# Antibody Fv variants against a Lysinibacillus ORF6C domain-containing protein

Target, an ORF6C domain-containing protein from Lysinibacillus: MPVLQQGECRRLRTAIGARIYQLTTIKGAQGPLYKALYSALKERYHVDSYSSIHPKDLQDAIRFVESWKG

Starting Fv, with VH and VL each numbered sequentially: VH: EVQLVESGGGLVQPGGSLRLSCAASGFTFSSYDMNWVRQAPGKGLEWVSYISKAGSSTYYADSVKGRFTISRDNAKNSLYLQMNSLRAEDTAVYYCARDAPYYYDGIIIDPRIYWGQGTLVTVSS VL: DIVMTQSPLSLPVTPGEPASISCRSSQSLTYEDFDIFLDWYLQKPGQSPQLLIYLASNRASGVPDRFSGSGSGTDFTLKISRVEAEDVGVYYCMQFWDGYTFGQGTRLEIK

Folding the sequences together gives this model.
């Protein structure tokens, strides 16, 4: 079963980091947001890890992240 | 070079108040989140409070919540800590610290937290 | 709150010998393969703390390569391959996953 390749995982992690930073710049406030966003991705795509998302869903996942409100 | 200079420490009785100041220079103050960290004599470090770069978000350790107020004036490159209802356990050197941001893919432009030299607060009868 | 526990609390070392300091968190400081939200600081006698290691394993600028950090999840280690006299001070781990919490400190001394 196809899963995200290393570069695609990097693109998604970059989008996640950028979104969390938009929500807060406070370093000590970011961890719970990361956990919540990763959990939301796993629930949305029914995977046990964000890296198991199907490559066809990468653009949808990035858009989901970019609009995620915490 | 980054400089942080704390002031306003001193001797105060329990129940009293003090206002600490931190003068920042050598960097764009309004671009950085800021912290207060304290160290009781002969003891370890304890984080006290932080404030976002715009001043819109604040956070406090439980031990000081409701008694201490962090604030900043970006026009004056200054960070403040208003300490009310002081207790003996608040006796410490208080450090001003510039936080380092963390964001996407672990890229950090400058990972260092910069510290001042500290100002001593003694709460004693 | 996340509790950080260091061991040992006191670490006498002969110059030139290695040293190792452990830090354990009450909760994970990462999620999956994300960066580890743990820093190491050194407070030399009479000085304010200075950053040694960030994100568990990265040396800060100007820190000698005899310092290294490692670990995952809840268990972290700072190693000094050959202790020098200038390494004396108190070493702290600090988590920033949820709030900021320091360990108790490890006092490194030359014996």
């Amino acid at each position: 079963m196809p899963v995200l390749q290393q570069g695609e995982c990097r693109r998604l992690r970059t989008a996640i980091g950028a979104r969390i930073y938009q929500l807060t710049t406070i370093k000590g406030a970011q961890g719970p947001l990361y956990k919540a966003l990763y959990s939301a991705l796993k629930e949305r795509y029914h995977v046990d890890s964000y890296s198991s998302i199907h490559p066809k869903d990468l653009q949808d996942a990035i858009r989901f992240v970019e609009s995620w409100k915490g | 070079e980054v400089q942080l200079v704390e002031s306003g420490g001193g001797l105060v009785q329990p129940g009293g108040s003090l206002r600490l100041s931190c003068a920042a220079s050598g960097f764009t103050f309004s671009s950085y989140d800021m912290n207060w960290v304290r160290q009781a004599p002969g003891k370890g470090l304890e984080w006290v409070s932080y404030i976002s770069k715009a001043g819109s978000s604040t956070y406090y350790a439980d031990s000081v919540k409701g008694r201490f107020t962090i604030s900043r004036d970006n026009a004056k490159n200054s960070l403040y800590l208003q300490m009310n209802s002081l207790r003996a356990e608040d006796t410490a050197v208080y450090y001003c610290a510039r936080d380092a941001p963390y964001y996407y893919d672990g890229i950090i432009i400058d990972p260092r937290i910069y510290w001042g030299q500290g100002t001593l607060v003694t709460v004693s009868s | 709150d996340i509790v950080m526990t260091q061991s040992p609390l006191s670490l006498p070392v002969t110059p030139g010998e290695p040293a190792s300091i452990s830090c354990r968190s009450s909760q994970s400081l990462t999620y999956e393969d994300f960066d580890i939200f743990l820093d190491w600081y050194l407070q030399k006698p009479g000085q304010s703390p200075q950053l040694l290691i960030y994100l568990a394993s990265n040396r800060a600028s100007g820190v000698p390569d005899r310092f290294s950090g490692s670990g995952s999840g809840t268990d972290f280690t700072l190693k000094i391959s050959r202790v020098e006299a200038e390494d004396v001070g108190v070493y702290y781990c600090m988590q920033f996953w949820d709030g900021y919490t320091f360990g108790q400190g490890t006092r490194l001394e030359i014996k």

All structures and binding effects described here were computed rather than measured.

Variant 1. Arginine in place of VL Trp97 was predicted to cause a large loss in affinity. The tryptophan, in CDR-L3, had rested against target Gly31, with a hydrogen bond between their backbones. Arginine yielded no reliable pose, so its contacts were unknown, but a flexible, charged chain may have been a poor substitute for a broad ring.

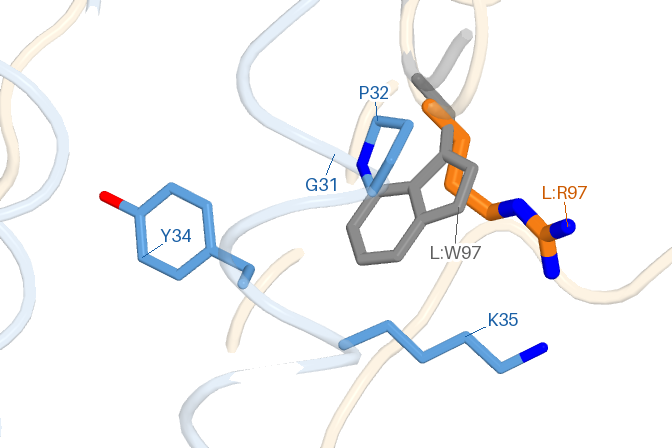
Arginine (orange) in place of VL Trp97 (gray), with target Gly31, Pro32, Tyr34 and Lys35 in blue. Dashes in these pictures mark polar contacts in a single prediction; the text counts only contacts that most of the models share.

Variant 2. Leucine in place of VL Tyr31 came out as a loser for predicted binding. This CDR-L1 tyrosine had lain against target Lys35 and Tyr38 and hydrogen-bonded to Lys42. Leucine touched target Tyr34 and Tyr38 but could not make that bond. Neighboring VL Glu32 and Asp33 also lost polar contacts, suggesting that the tyrosine helped seat the loop.

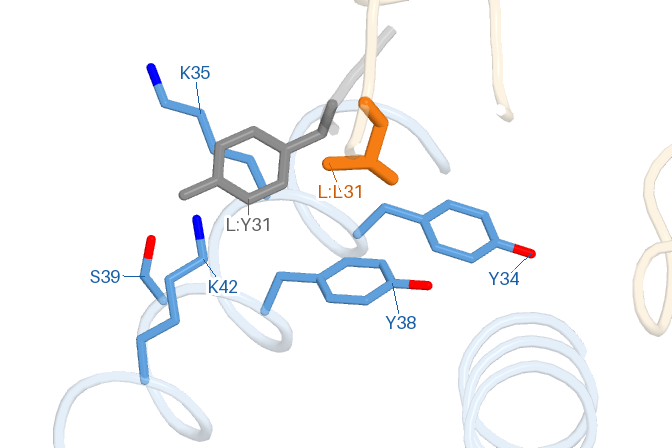
Leucine in place of VL Tyr31, with target Tyr34, Lys35, Tyr38 and Lys42.

Variant 3. With tryptophan in place of VL Tyr31, modelled affinity sank far below the baseline, the best design so far. The larger ring still met target Lys35 and Tyr38, but the Lys42 hydrogen bond disappeared, as did the salt bridge from VH Asp99 to target Lys27. Tyrosine's shape and hydroxyl both seemed to matter.

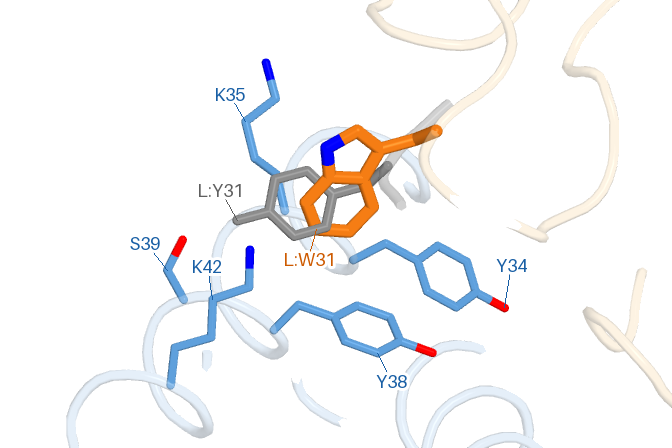
Tryptophan in place of VL Tyr31, with target Lys35, Tyr38 and Lys42.

Variant 4. Valine in place of VL Gly99 seemed to hurt predicted binding badly. The glycine's backbone had hydrogen-bonded to that of target Gly28. The variant could not be placed with confidence; a branched side chain may have crowded this close approach or strained CDR-L3.

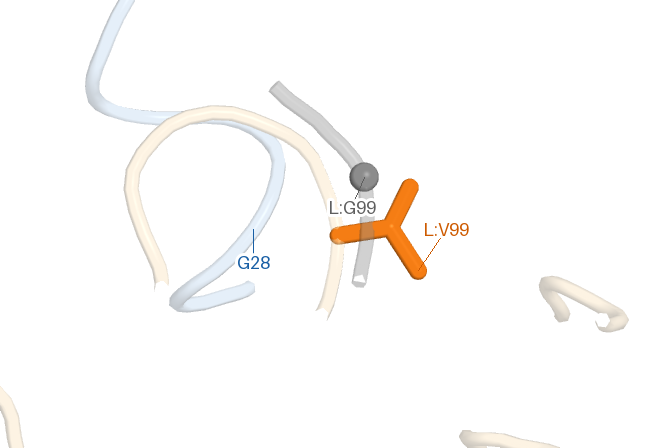
Valine in place of VL Gly99, with target Gly28.

Variant 5. Arginine in place of VH Ser57 probably made no real difference to computed affinity. In CDR-H2, serine had grazed target Ile26, and arginine only brushed Leu23. VH Asp99 and Tyr102 lost their contacts with target Lys27, so the contacts did not fully explain the even result. The baseline kept serine.

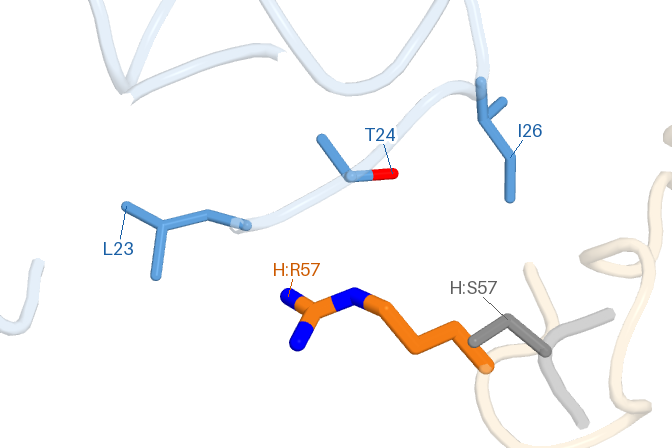
Arginine in place of VH Ser57, with target Leu23 and Ile26.

Variant 6. Aspartate in place of VL Phe34 was a loser for modelled binding. The ring had packed against target Tyr34 and Tyr38, whereas aspartate scarcely reached Arg13. Adjacent VL Asp33 lost its salt bridge to target Arg13 and its hold on Tyr50. Another negative charge in an already acidic loop may have displaced it.

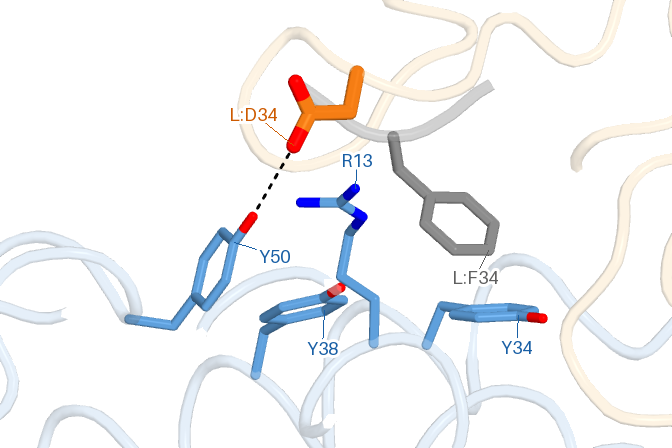
Aspartate in place of VL Phe34, with target Arg13, Tyr34, Tyr38 and Tyr50.

Variant 7. With histidine in place of VL Tyr100, expected affinity fell below the baseline. Tyrosine had covered target Lys27 and Gly28 and hydrogen-bonded to the Gly28 backbone. Histidine made only glancing contact with either, presumably because it was too short.

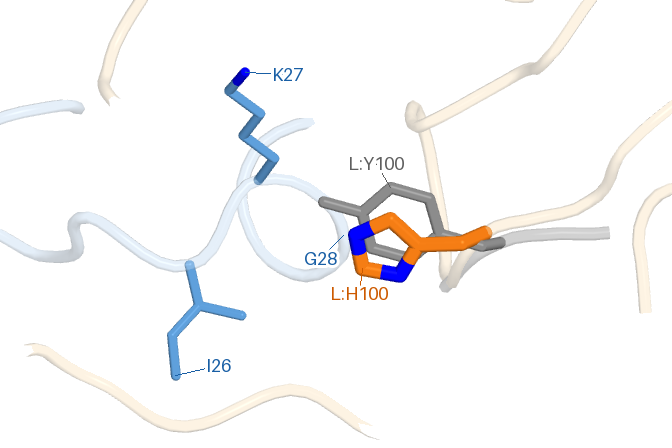
Histidine in place of VL Tyr100, with target Lys27 and Gly28.

Variant 8. Glutamate in place of VH Tyr102 appeared to damage predicted binding severely. This CDR-H3 tyrosine had leaned on target Lys27; glutamate instead touched and hydrogen-bonded to Tyr21. The new bond apparently did not repay the cost of trading an aromatic ring for a charge that prefers water.

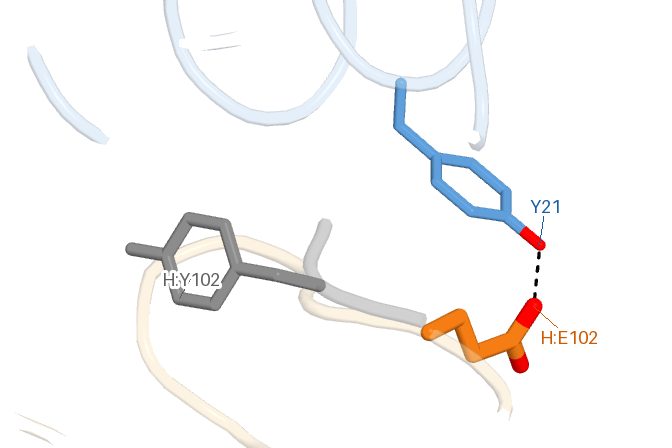
Glutamate in place of VH Tyr102, with target Tyr21 and the old binder laid onto the new pose.

Variant 9. Phenylalanine in place of VH Asp33 read as a loss in predicted affinity. The CDR-H1 aspartate had touched target Thr25 and Ile26, hydrogen-bonding to the threonine and to the isoleucine's backbone. Phenylalanine kept only the Ile26 packing, probably leaving polar groups on that target loop without a partner.

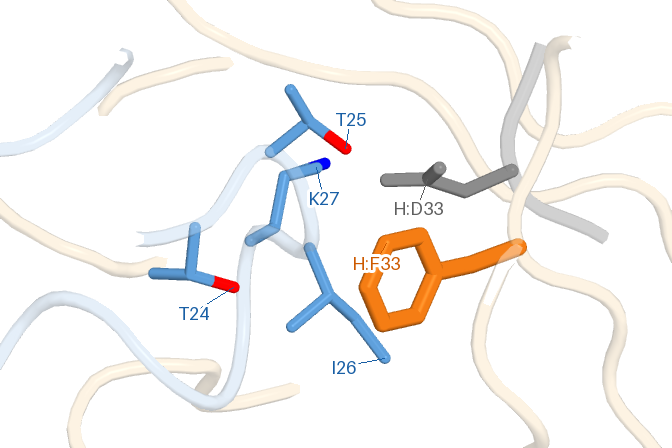
Phenylalanine in place of VH Asp33, with target Thr25 and Ile26.

Variant 10. Glycine in place of VH Pro101 was neutral for modelled binding. Proline had sat against target Tyr21, while glycine made no lasting contact, which suggested that this packing contributed little. Proline stayed in the baseline.

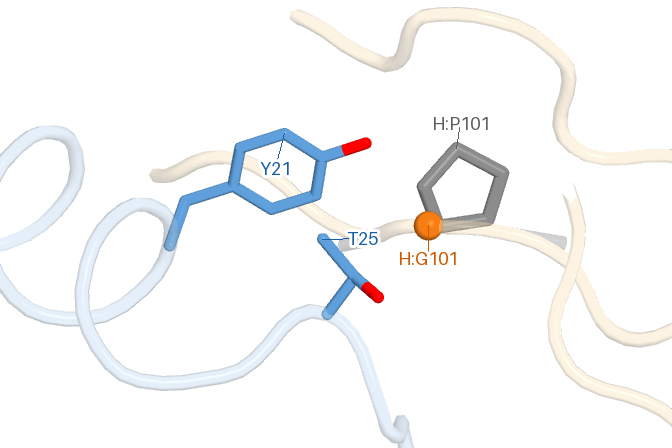
Glycine in place of VH Pro101, with target Tyr21 and Thr25.

Variant 11. With glutamine in place of VH Asp99, computed affinity dropped far below the baseline. The neutral amide gave up the salt bridge to target Lys27 and only skimmed Gln30. VH Tyr102 also left Lys27, and VL Glu32 and Asp33 lost bonds to target Ser49 and Arg13. The charge pair likely helped position the whole Fv.

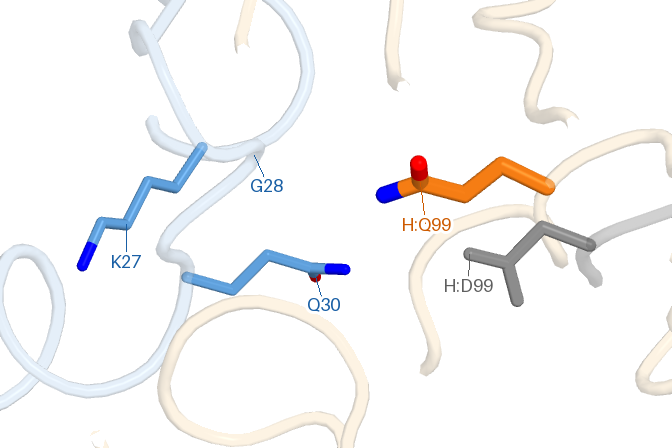
Glutamine in place of VH Asp99, with target Lys27 and Gln30.

Variant 12. Lysine in place of VH Pro101 seemed not to matter for predicted binding and was not kept. Like glycine, it gave up the contact with target Tyr21 and found no stable partner, although VL Phe34 gained packing against target Arg13. The position appeared tolerant of very different side chains.

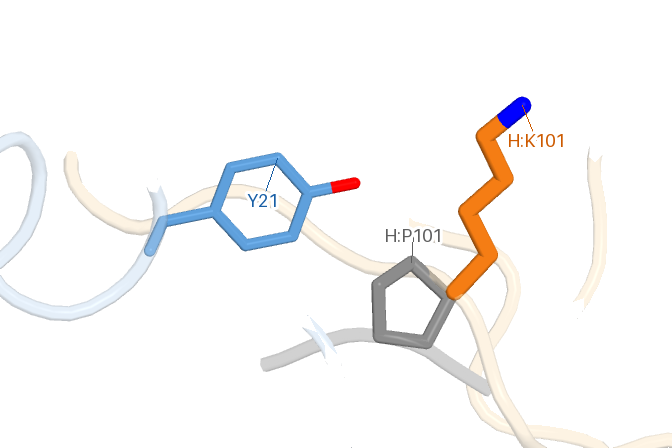
Lysine in place of VH Pro101, with target Tyr21.

Variant 13. Tyrosine in place of VL Phe96 brought a predicted gain in affinity and entered the baseline. Both rings, at the start of the contacting stretch of CDR-L3, lay against target Lys27, so the contacts did not explain the gain. The added hydroxyl may have suited the polar surroundings of the lysine.

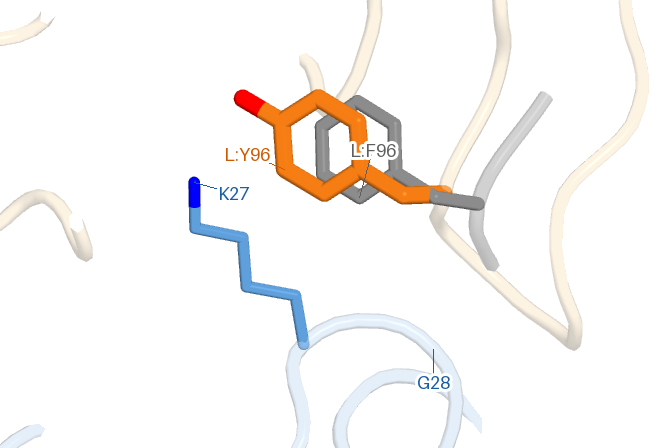
Tyrosine in place of VL Phe96, with target Lys27 and Gly28.

Variant 14. Threonine in place of VH Tyr104 was a loser for computed binding. In the updated baseline, this CDR-H3 ring lay over target Gly17, where the absence of a side chain exposes the helix surface. Threonine touched target Tyr34 instead. A backbone hydrogen bond from VH Ala100 to target Lys27 and a salt bridge from VL Glu32 to target Lys42 were also lost, perhaps because the Fv shifted.

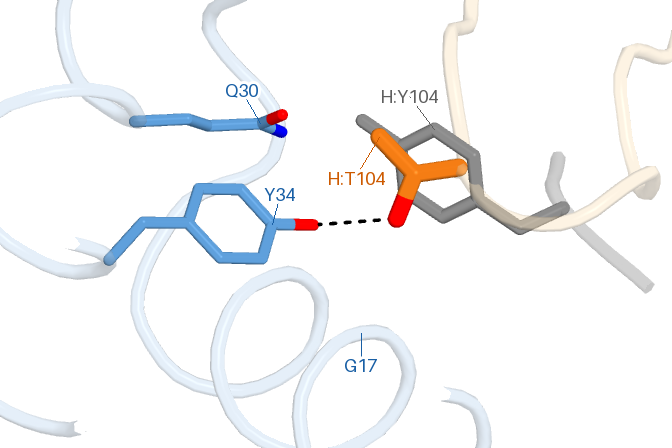
Threonine in place of VH Tyr104, with target Gly17 and Tyr34.

Variant 15. With alanine in place of VL Phe34, predicted affinity rose above the baseline, and the replacement was carried forward. Phenylalanine had touched target Arg13, Tyr34 and Tyr38; alanine kept only Tyr34, and VH Tyr104 left target Gly17. However, VL Tyr31 gained a hydrogen bond to target Ser39 and packing against Lys42. A small, neutral residue may have let CDR-L1 settle better, without the charge that aspartate had added.

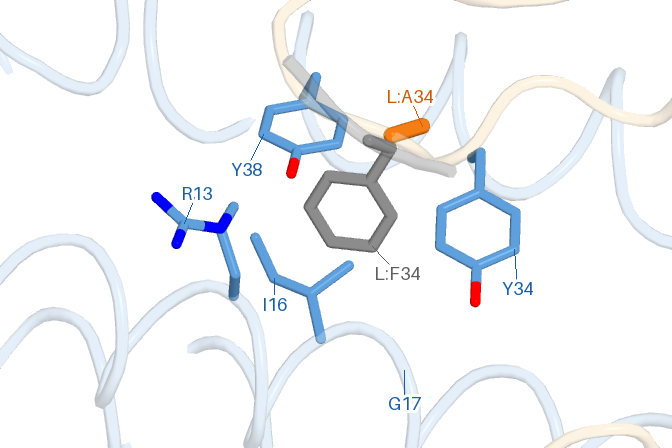
Alanine in place of VL Phe34, with target Arg13, Tyr34 and Tyr38.

Variant 16. Histidine in place of VL Trp97 appeared to weaken modelled binding greatly. It preserved the backbone bond and packing with target Gly31 but missed Tyr34, which tryptophan reached in this baseline. VL Tyr100 also came off target Lys27, and new packing by VH Tyr104 and VL Ala34 did not compensate. Together with the arginine result, this pointed to a need for the large, mostly nonpolar ring.

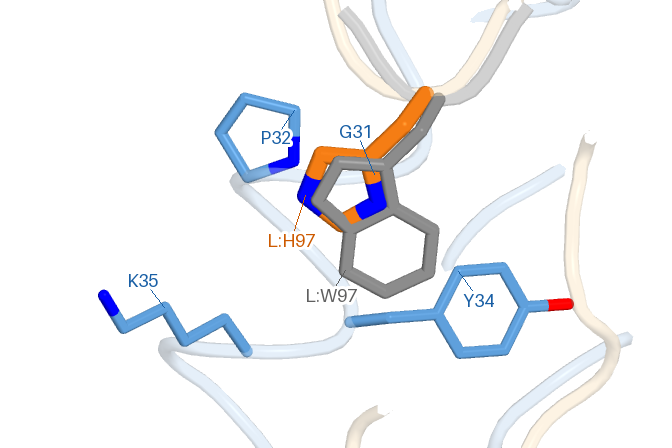
Histidine in place of VL Trp97, with target Gly31 and Tyr34.

Variant 17. Proline in place of VL Asp35 gave a gain in expected affinity and joined the baseline. Aspartate had made no consistent target contact, whereas proline nestled against target Tyr34. VL Ala34 also reached target Tyr38, and VL Phe37 reached target Gly31. Proline may have stiffened CDR-L1 while swapping an unpaired charge for nonpolar surface.

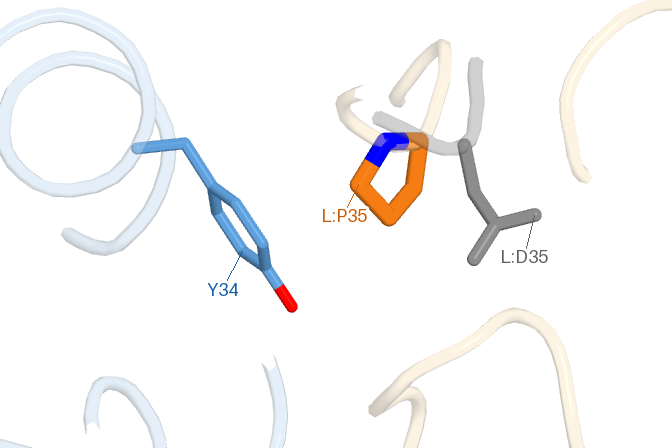
Proline in place of VL Asp35, with target Tyr34.

Variant 18. Tryptophan in place of VH Tyr102 was neutral for predicted binding and was not adopted. By then the tyrosine had no steady hold on the target. Tryptophan reached target Lys27, but VH Asp105 lost a salt bridge to target Arg13, and these changes may have cancelled. The position thus accepted another aromatic, although glutamate had fared badly.

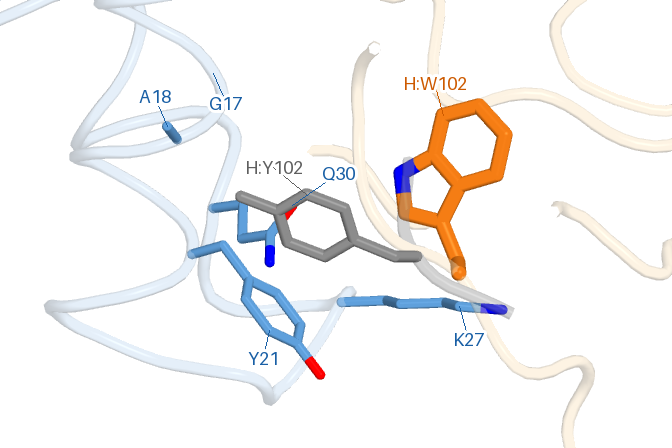
Tryptophan in place of VH Tyr102, with target Tyr21, Lys27 and Gln30.

The best design was variant 17, carrying VL Ala34, Pro35 and Tyr96. It was predicted to bind far better than the starting Fv, with a confidently modelled interface.

Final Fv: VH: EVQLVESGGGLVQPGGSLRLSCAASGFTFSSYDMNWVRQAPGKGLEWVSYISKAGSSTYYADSVKGRFTISRDNAKNSLYLQMNSLRAEDTAVYYCARDAPYYYDGIIIDPRIYWGQGTLVTVSS VL: DIVMTQSPLSLPVTPGEPASISCRSSQSLTYEDAPIFLDWYLQKPGQSPQLLIYLASNRASGVPDRFSGSGSGTDFTLKISRVEAEDVGVYYCMQYWDGYTFGQGTRLEIK

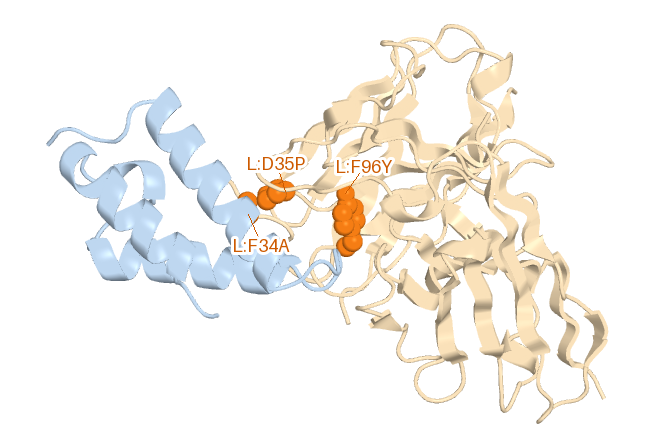
The final complex, with the target pale blue, the Fv pale orange and side chains that differ from the start as orange spheres.

The predictions favored a firm grip on target Lys27 and Gly28: an acid at VH 99 to pair with the lysine, tyrosines at VL 96 and 100, and glycine at VL 99 for close backbone contact. They favored broad aromatic rings over the target's helical glycines, with VL Trp97 on Gly31 and VH Tyr104 on Gly17.

In CDR-L1, the models preferred VL Tyr31 for packing and hydrogen bonding around target Tyr38, Ser39 and Lys42, and compact, uncharged residues at VL 34 and 35 against target Tyr34. VL Glu32 paired with target Lys42, and VL Asp33 and VH Asp105 with target Arg13, though these acids were never replaced.

VH 57 and 101 tolerated the replacements tried. The predictions argued against neutralizing VH Asp99, adding an acid at VL 34 or VH 102, putting phenylalanine at VH 33, enlarging VL Gly99, or exchanging the aromatics at VL 31, 97 and 100 or VH 104.